# Mutating a minibinder against an archaeal winged helix domain

The target is a putative transcription regulator (winged helix DNA-binding domain) from Archaea.

Target sequence: MEEKLIKAVSHIKASKYRYKIMISISNKIKLPSEISRDVGIRLNHVSAVLNDLKSHELVECLNEDAKKGRLYKLTKLGKNAIQIIDDQH

Starting binder sequence: MSEEEEALEELLEIILQILERALELAGKKFSEESVEKLKNKLEKPDKSIGELFKEVVRNLKSPFGSNSAAVSVIKKMNIFSIIRKQFRKFLRKR

Structure prediction before any mutation:
Amino acid sequence: MEEKLIKAVSHIKASKYRYKIMISISNKIKLPSEISRDVGIRLNHVSAVLNDLKSHELVECLNEDAKKGRLYKLTKLGKNAIQIIDDQH
Amino acid sequence: MSEEEEALEELLEIILQILERALELAGKKFSEESVEKLKNKLEKPDKSIGELFKEVVRNLKSPFGSNSAAVSVIKKMNIFSIIRKQFRKFLRKR
Repeated sequence: MEEKLIKAVSHIKASKYRYKIMISISNKIKLPSEISRDVGIRLNHVSAVLNDLKSHELVECLNEDAKKGRLYKLTKLGKNAIQIIDDQH
Repeated sequence: MSEEEEALEELLEIILQILERALELAGKKFSEESVEKLKNKLEKPDKSIGELFKEVVRNLKSPFGSNSAAVSVIKKMNIFSIIRKQFRKFLRKR
């Protein structure tokens, strides 16, 4: 298992909101407002967690320089890390 | 399914999701018929990747599906840039 993947799993497991936000996205592309509705937390909290996840290469923003409507998806690393966590039951 | 077919299907899925999010921000829901029409145009087996990219761009600019509010949102989201980037990623993996 890649060392980066091990660190990613640990980082996600350290916060239920990191996990919940990543599960909300899954194999889709979502807006922060959609994630806020799915997880049931305020938009500014979603944005802060998304920035953290992005700095760990677990999510990516498809349109960083957009004036509105930033789109997020899981990276391959993020998808792999979630799969490992879910496989642990 | 071939590795090429799987990668192309993934690319088309990403593009369709991007378009759906742009419409949602514009306060619109395209009918599933309109989404299916675009999907069918993009999945024609005799088209190259360059032709598929041009078809996506053409449909985003097409007056038959144009709504001035939706077009404005698409521009503010930089949708053309996102789609171009996705095609470039696809081509690099080959």

All structures and binding effects described here are computed predictions, not measurements.

## Round 1: E24L

The E24L form of the binder is predicted to grip the target far more tightly. In the binder's first helix, E24 lies near the target's E34, placing like charges together. Leucine removes the charge and packs against E34, while binder R21 gains a hydrogen bond to the backbone of target I29. Relief of repulsion is a likely explanation. This variant becomes the running best.

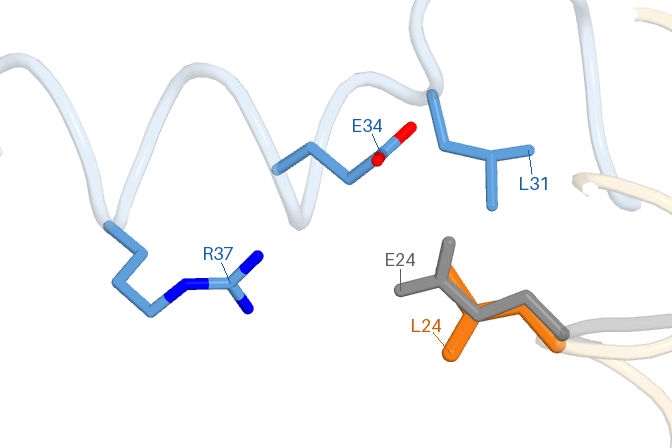
E24L beside target L31, E34 and R37, with the old side chain in gray, the new one in orange and target residues in blue. Throughout, dashed lines are the polar contacts of just the one model drawn; the text counts only contacts that most of the models share.

## Round 2: K76D

For K76D, predicted affinity shows no real departure from the running best. In helix 4, either residue forms a backbone-to-backbone hydrogen bond with target K67 and rests against K67 and K68. That bond needs no particular side chain, which may explain why reversing the charge matters so little. Binder N78 loses a hydrogen bond to the backbone of target D65. The mutation is set aside.

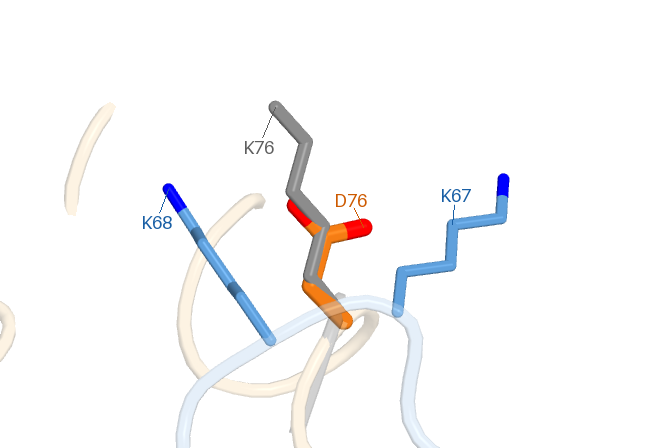
K76D beside target K67 and K68.

## Round 3: Q17H+I18T+L24F+V73T

With Q17H+I18T+L24F+V73T introduced, predicted affinity falls sharply. No reliable pose emerges, so only the former contacts can be described. Binder Q17 hydrogen-bonds to the backbone of target I29, I18 packs against target L62 and L71, L24 meets target E34, and V73 grazes target K68. A smaller, polar threonine at 18 may suit its leucine neighbors poorly, but no mutation can be singled out. The running best stands.

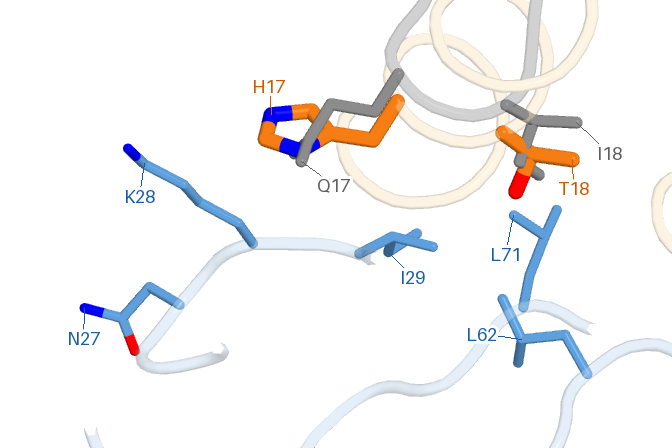
Q17H and I18T with target N27, K28, I29, L62 and L71.

## Round 4: K76E

Set against the running best, the K76E variant is essentially indistinguishable in predicted binding. Glutamate keeps the backbone bond to target K67, stops packing against it, and forms a salt bridge with target K68. Charge pairs exposed to water often contribute little, which could be the case here. The mutation is not kept.

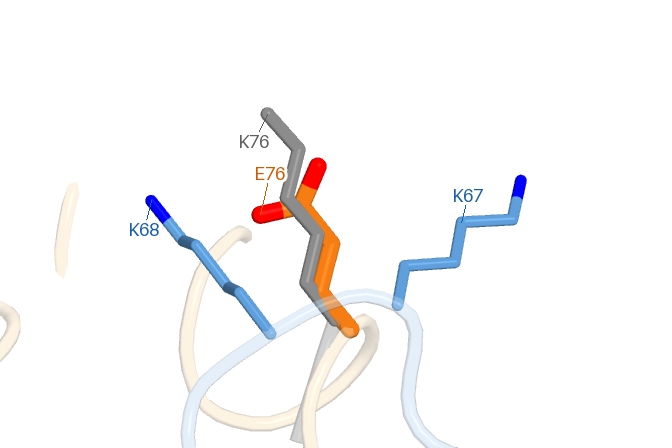
K76E beside target K67 and K68.

## Round 5: I18T+R21H+V73Y

I18T+R21H+V73Y merits a look because it greatly impairs predicted binding. The complex cannot be modelled with confidence. In the running best, binder R21 pairs with target E34, hydrogen-bonds to the I29 backbone and lies against L31 and L71. Histidine, shorter and mostly uncharged, is unlikely to do all this. However, I18 is also replaced, and a bulky ring arrives at 73, near target K68, so the cause is unresolved. The variant is discarded.

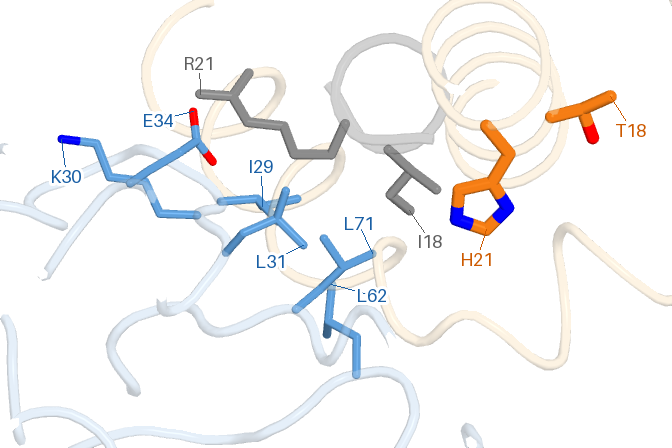
R21H and I18T, laid onto the earlier design's pose, with target I29, L31, E34, L62 and L71.

## Round 6: V35R+K44N+K76D+I82V

The upshot for V35R+K44N+K76D+I82V is that it is predicted to bind better. Binder positions 35, in helix 2, and 44, in a loop, make no lasting target contact before or after. D76 preserves the contacts of lysine, and the smaller V82 in helix 5 still packs against target L62 and N63. These contacts do not explain the gain, and K76D alone made no apparent difference. All four mutations enter the running best.

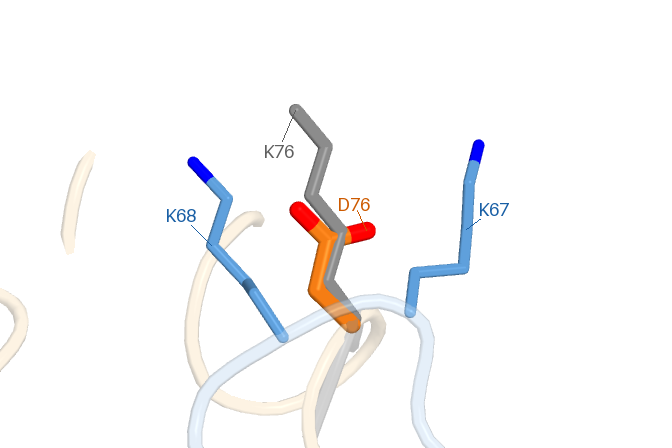
K76D beside target K67 and K68.

## Round 7: R21V+L24Y+M77L

The R21V+L24Y+M77L form is predicted to grip the target far less tightly. V21 still touches target L31 and L71, but cannot supply arginine's salt bridge to E34 or hydrogen bond to I29. Y24 gives up the packing on E34 and only brushes target R37. L77, like methionine, bonds through its backbone to target N63 and packs against G69 and L71.

Nearby contacts also shift: binder Q17 gains a hydrogen bond to the backbone of target N27, while binder I18 loses touch with target L71. Losing R21's polar interactions is a plausible cause of the decline, though it is not tested alone. The running best is unchanged.

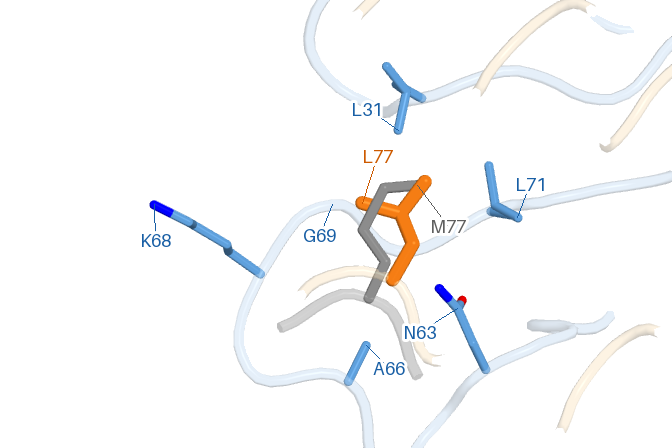
M77L among target L31, N63, A66, K68, G69 and L71.

## Round 8: Q17E+I18Y+D76G+Q86Y

For Q17E+I18Y+D76G+Q86Y, predicted affinity shows a steep decline from the running best. No dependable pose is found. Glutamate lacks the amide with which Q17 can donate a hydrogen bond to target I29, and tyrosine may crowd the spot where I18 meets target L71. Glycine could loosen the backbone that pairs with target K67, while Q86 had only marginal contact with target L62. These possibilities cannot be separated, and none of the mutations is kept.

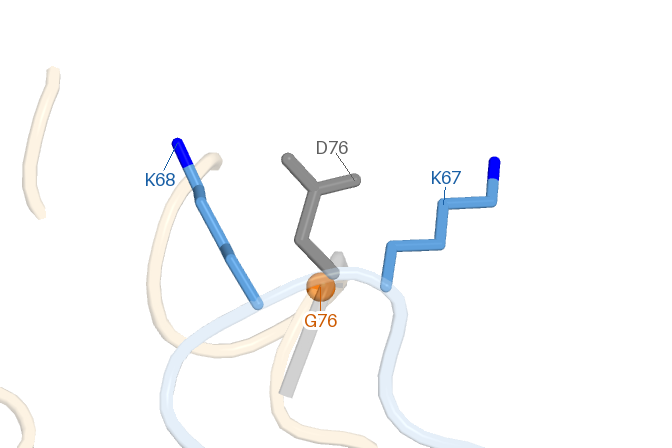
D76G beside target K67 and K68.

## Round 9: K85R

With K85R introduced, predicted affinity holds steady. K85, in helix 5, has no persistent target contact, whereas arginine reaches the backbone of target L62 with a hydrogen bond. The new bond may merely replace one to water. Lysine stays.

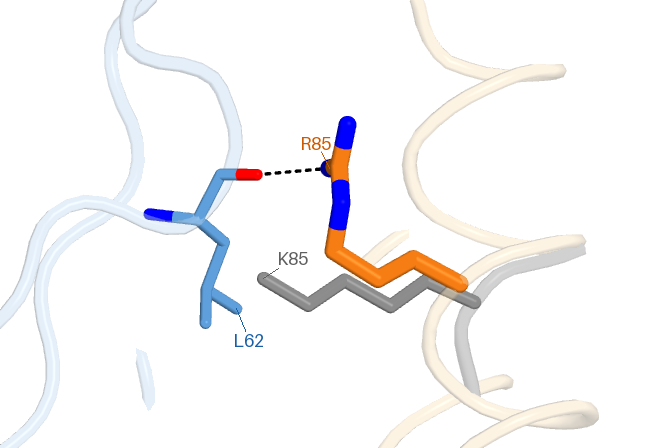
K85R beside target L62.

## Round 10: L24N+N78R

Compared with the running best, the L24N+N78R variant is about equal in predicted binding. N24 no longer packs against target E34. In a binder loop, R78 trades asparagine's hydrogen bond to target D65 for packing against D65 and A66. The tolerance of neutral asparagine suggests that removing the negative charge at 24 matters more than leucine's packing, although R78 could be masking a loss. Neither mutation is adopted.

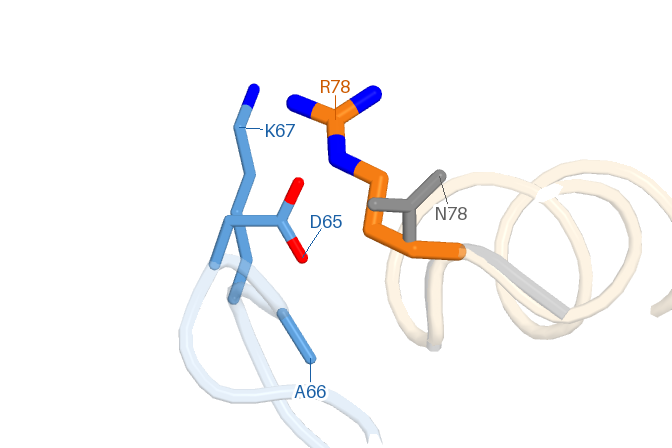
N78R beside target D65, A66 and K67.

## Round 11: L12A+I14E+L25V

L12A+I14E+L25V deserves attention because it improves predicted binding. All three positions lie in helix 1, with 12 making no regular target contact. I14 only skims target I29, but E14 packs against it and forms a salt bridge with K73 on a target strand. V25 keeps leucine's contact with target K68 and adds L31. Binder Q17 and I18 also gain packing against target K28 and I29, respectively. The charge pair and fuller packing may both help, and the three mutations are carried forward together.

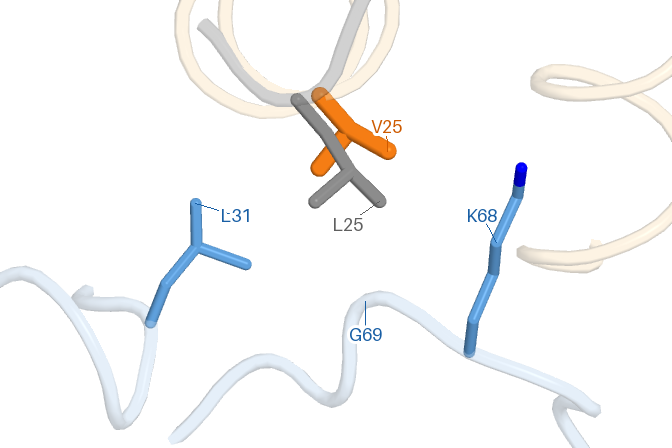
L25V beside target L31, K68 and G69.

## Round 12: L52K+R94Q

The L52K+R94Q variant, in short, is predicted to bind better. Neither position 52, in helix 3, nor 94, at the binder's C-terminus, engages the target before or after. Binder V73 now packs against target K68, but the contacts offer no clear explanation for the gain. This variant becomes the running best.

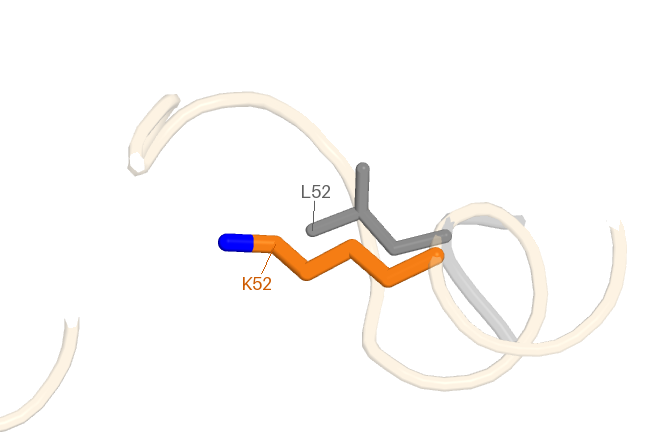
L52K, with no target residue close enough to be drawn.

## Round 13: K75R+F80L

The K75R+F80L form is predicted to grip the target about as tightly as the running best. These positions, in helices 4 and 5, make no sustained target contact with either side chain. Binder V73 loses its packing against target K68 at no evident cost, suggesting that this contact is minor. The pair is not retained.

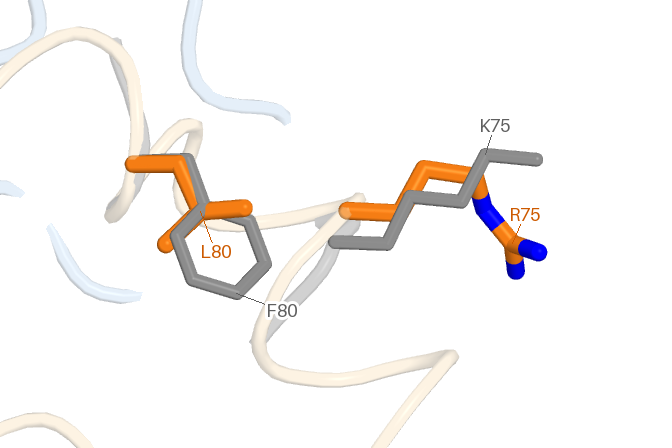
K75R and F80L, with no target residue close enough to be drawn.

## Round 14: G50D+K61R

For G50D+K61R, predicted affinity stays level with the running best. Both positions lie in helix 3, and neither holds a target contact, which probably explains the tolerance. Binder V73 again slips away from target K68. The running best stands.

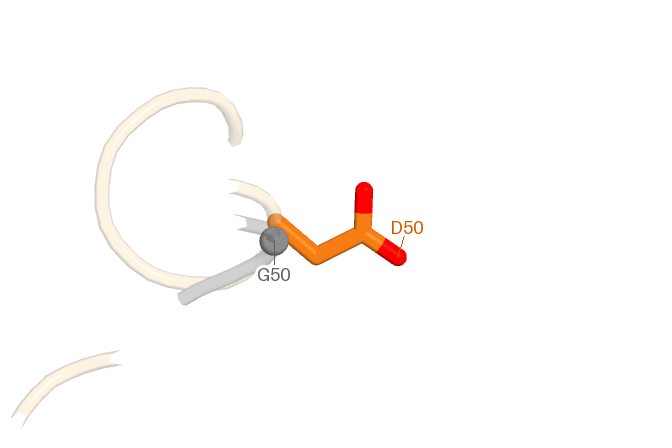
G50D, with no target residue close enough to be drawn.

## Round 15: Q17K+R21E+N78L+V82A

With Q17K+R21E+N78L+V82A introduced, predicted affinity drops greatly. No trustworthy pose remains. In the earlier arrangement, E21 would face target E34, turning attraction into repulsion, and K17 would bring positive charge near target K28. L78 cannot make asparagine's side-chain hydrogen bond to target D65, and A82 offers less surface to target L62 and N63. Any of these could contribute, and the variant is discarded.

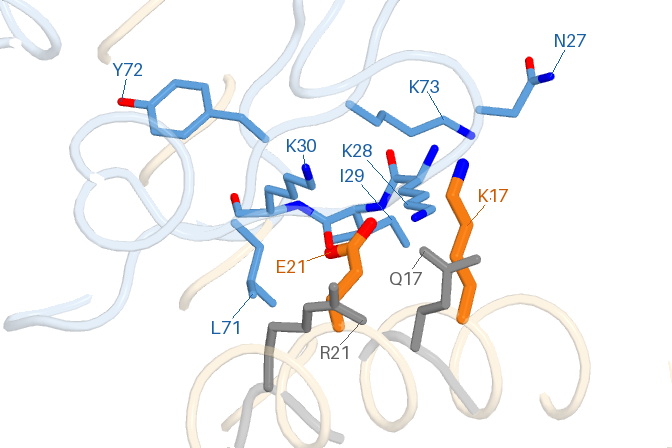
R21E and Q17K, laid onto the earlier design's pose, with target N27, K28, I29, K30, L71 and K73.

## Round 16: Q17F+I18L+D76E+V82M

Set against the running best, the Q17F+I18L+D76E+V82M variant is far inferior in predicted binding. Its placement on the target is uncertain. Phenylalanine cannot reproduce Q17's hydrogen bond to target I29. L18 changes the shape offered to target I29, L62 and L71, and M82 lengthens the side chain facing L62 and N63. Glutamate at 76 was tolerated in round 4, making the other mutations likelier causes. None is kept.

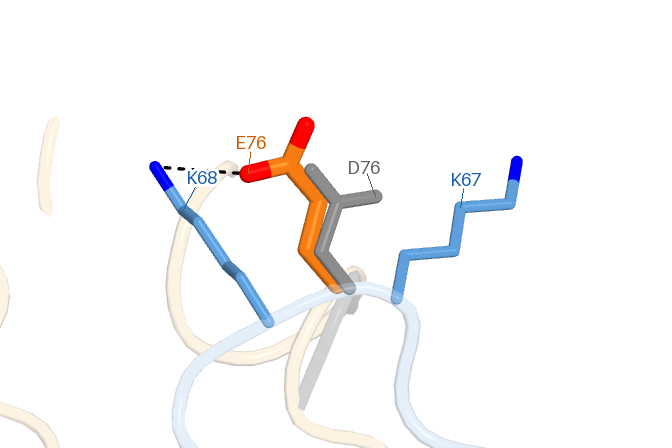
D76E beside target K67 and K68.

## Round 17: K29E+S31P+K89E

K29E+S31P+K89E is instructive because it leaves predicted binding essentially unmoved. Binder loop positions 29 and 31 form no stable target contacts. In helix 5, K89E removes a positive charge near target K73, but the glutamate finds no lasting partner, and binder V73 loses contact with target K68. The repulsion may be too weak to matter here. The running best is retained.

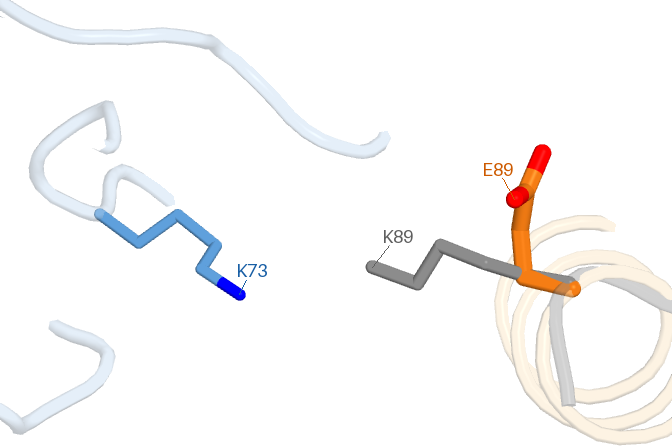
K89E beside target K73.

## What the target wants from a binder

The overall best is the round 12 design, which carries L12A+I14E+E24L+L25V+V35R+K44N+L52K+K76D+I82V+R94Q. It has a confidently modelled interface and is predicted to bind far better than the starting design.

Final binder sequence: MSEEEEALEELAEEILQILERALLVAGKKFSEESREKLKNKLENPDKSIGEKFKEVVRNLKSPFGSNSAAVSVIKDMNIFSVIRKQFRKFLRKQ

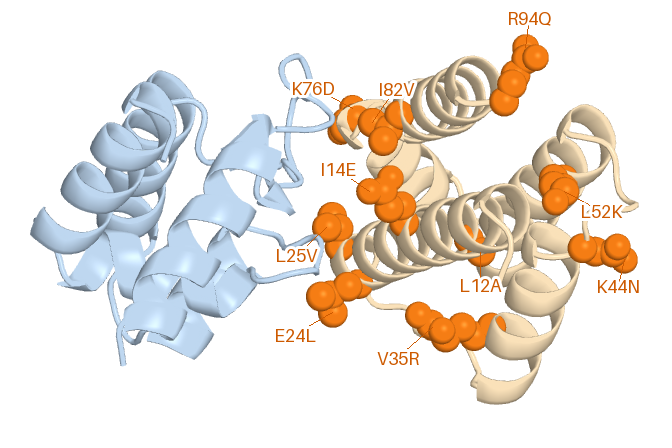
The final complex, with the target in pale blue, the binder in pale orange and side chains that differ from the start as orange spheres.

The predictions favor a binder whose first helix covers the target's hydrophobic loop residues I29, L31, L62 and L71, with polar partners alongside. That helix carries glutamine at 17 for the I29 backbone, isoleucine at 18 for hydrophobic packing, and arginine at 21 for both E34 and the I29 backbone. Every variant altering these positions fares much worse, though always with other mutations present. The clearest single preference is to avoid glutamate at binder position 24, beside target E34, where leucine serves well. Glutamate at 14, pairing with target K73, and valine at 25, against target L31, are favored as part of a group.

Along the target loop from L62 to L71, the predictions favor preserving the backbone hydrogen bonds from binder 76 to K67 and from binder 77 to N63. Position 76 accepts lysine, aspartate or glutamate. Methionine at 77 covers target G69 and L71, asparagine at 78 bonds to target D65, and valine or isoleucine at 82 fits against L62 and N63. Aromatic replacements in the first helix's contact face appear only in much poorer variants and are best treated with caution, while an added polar contact at 76 or 85 brings no predicted gain by itself.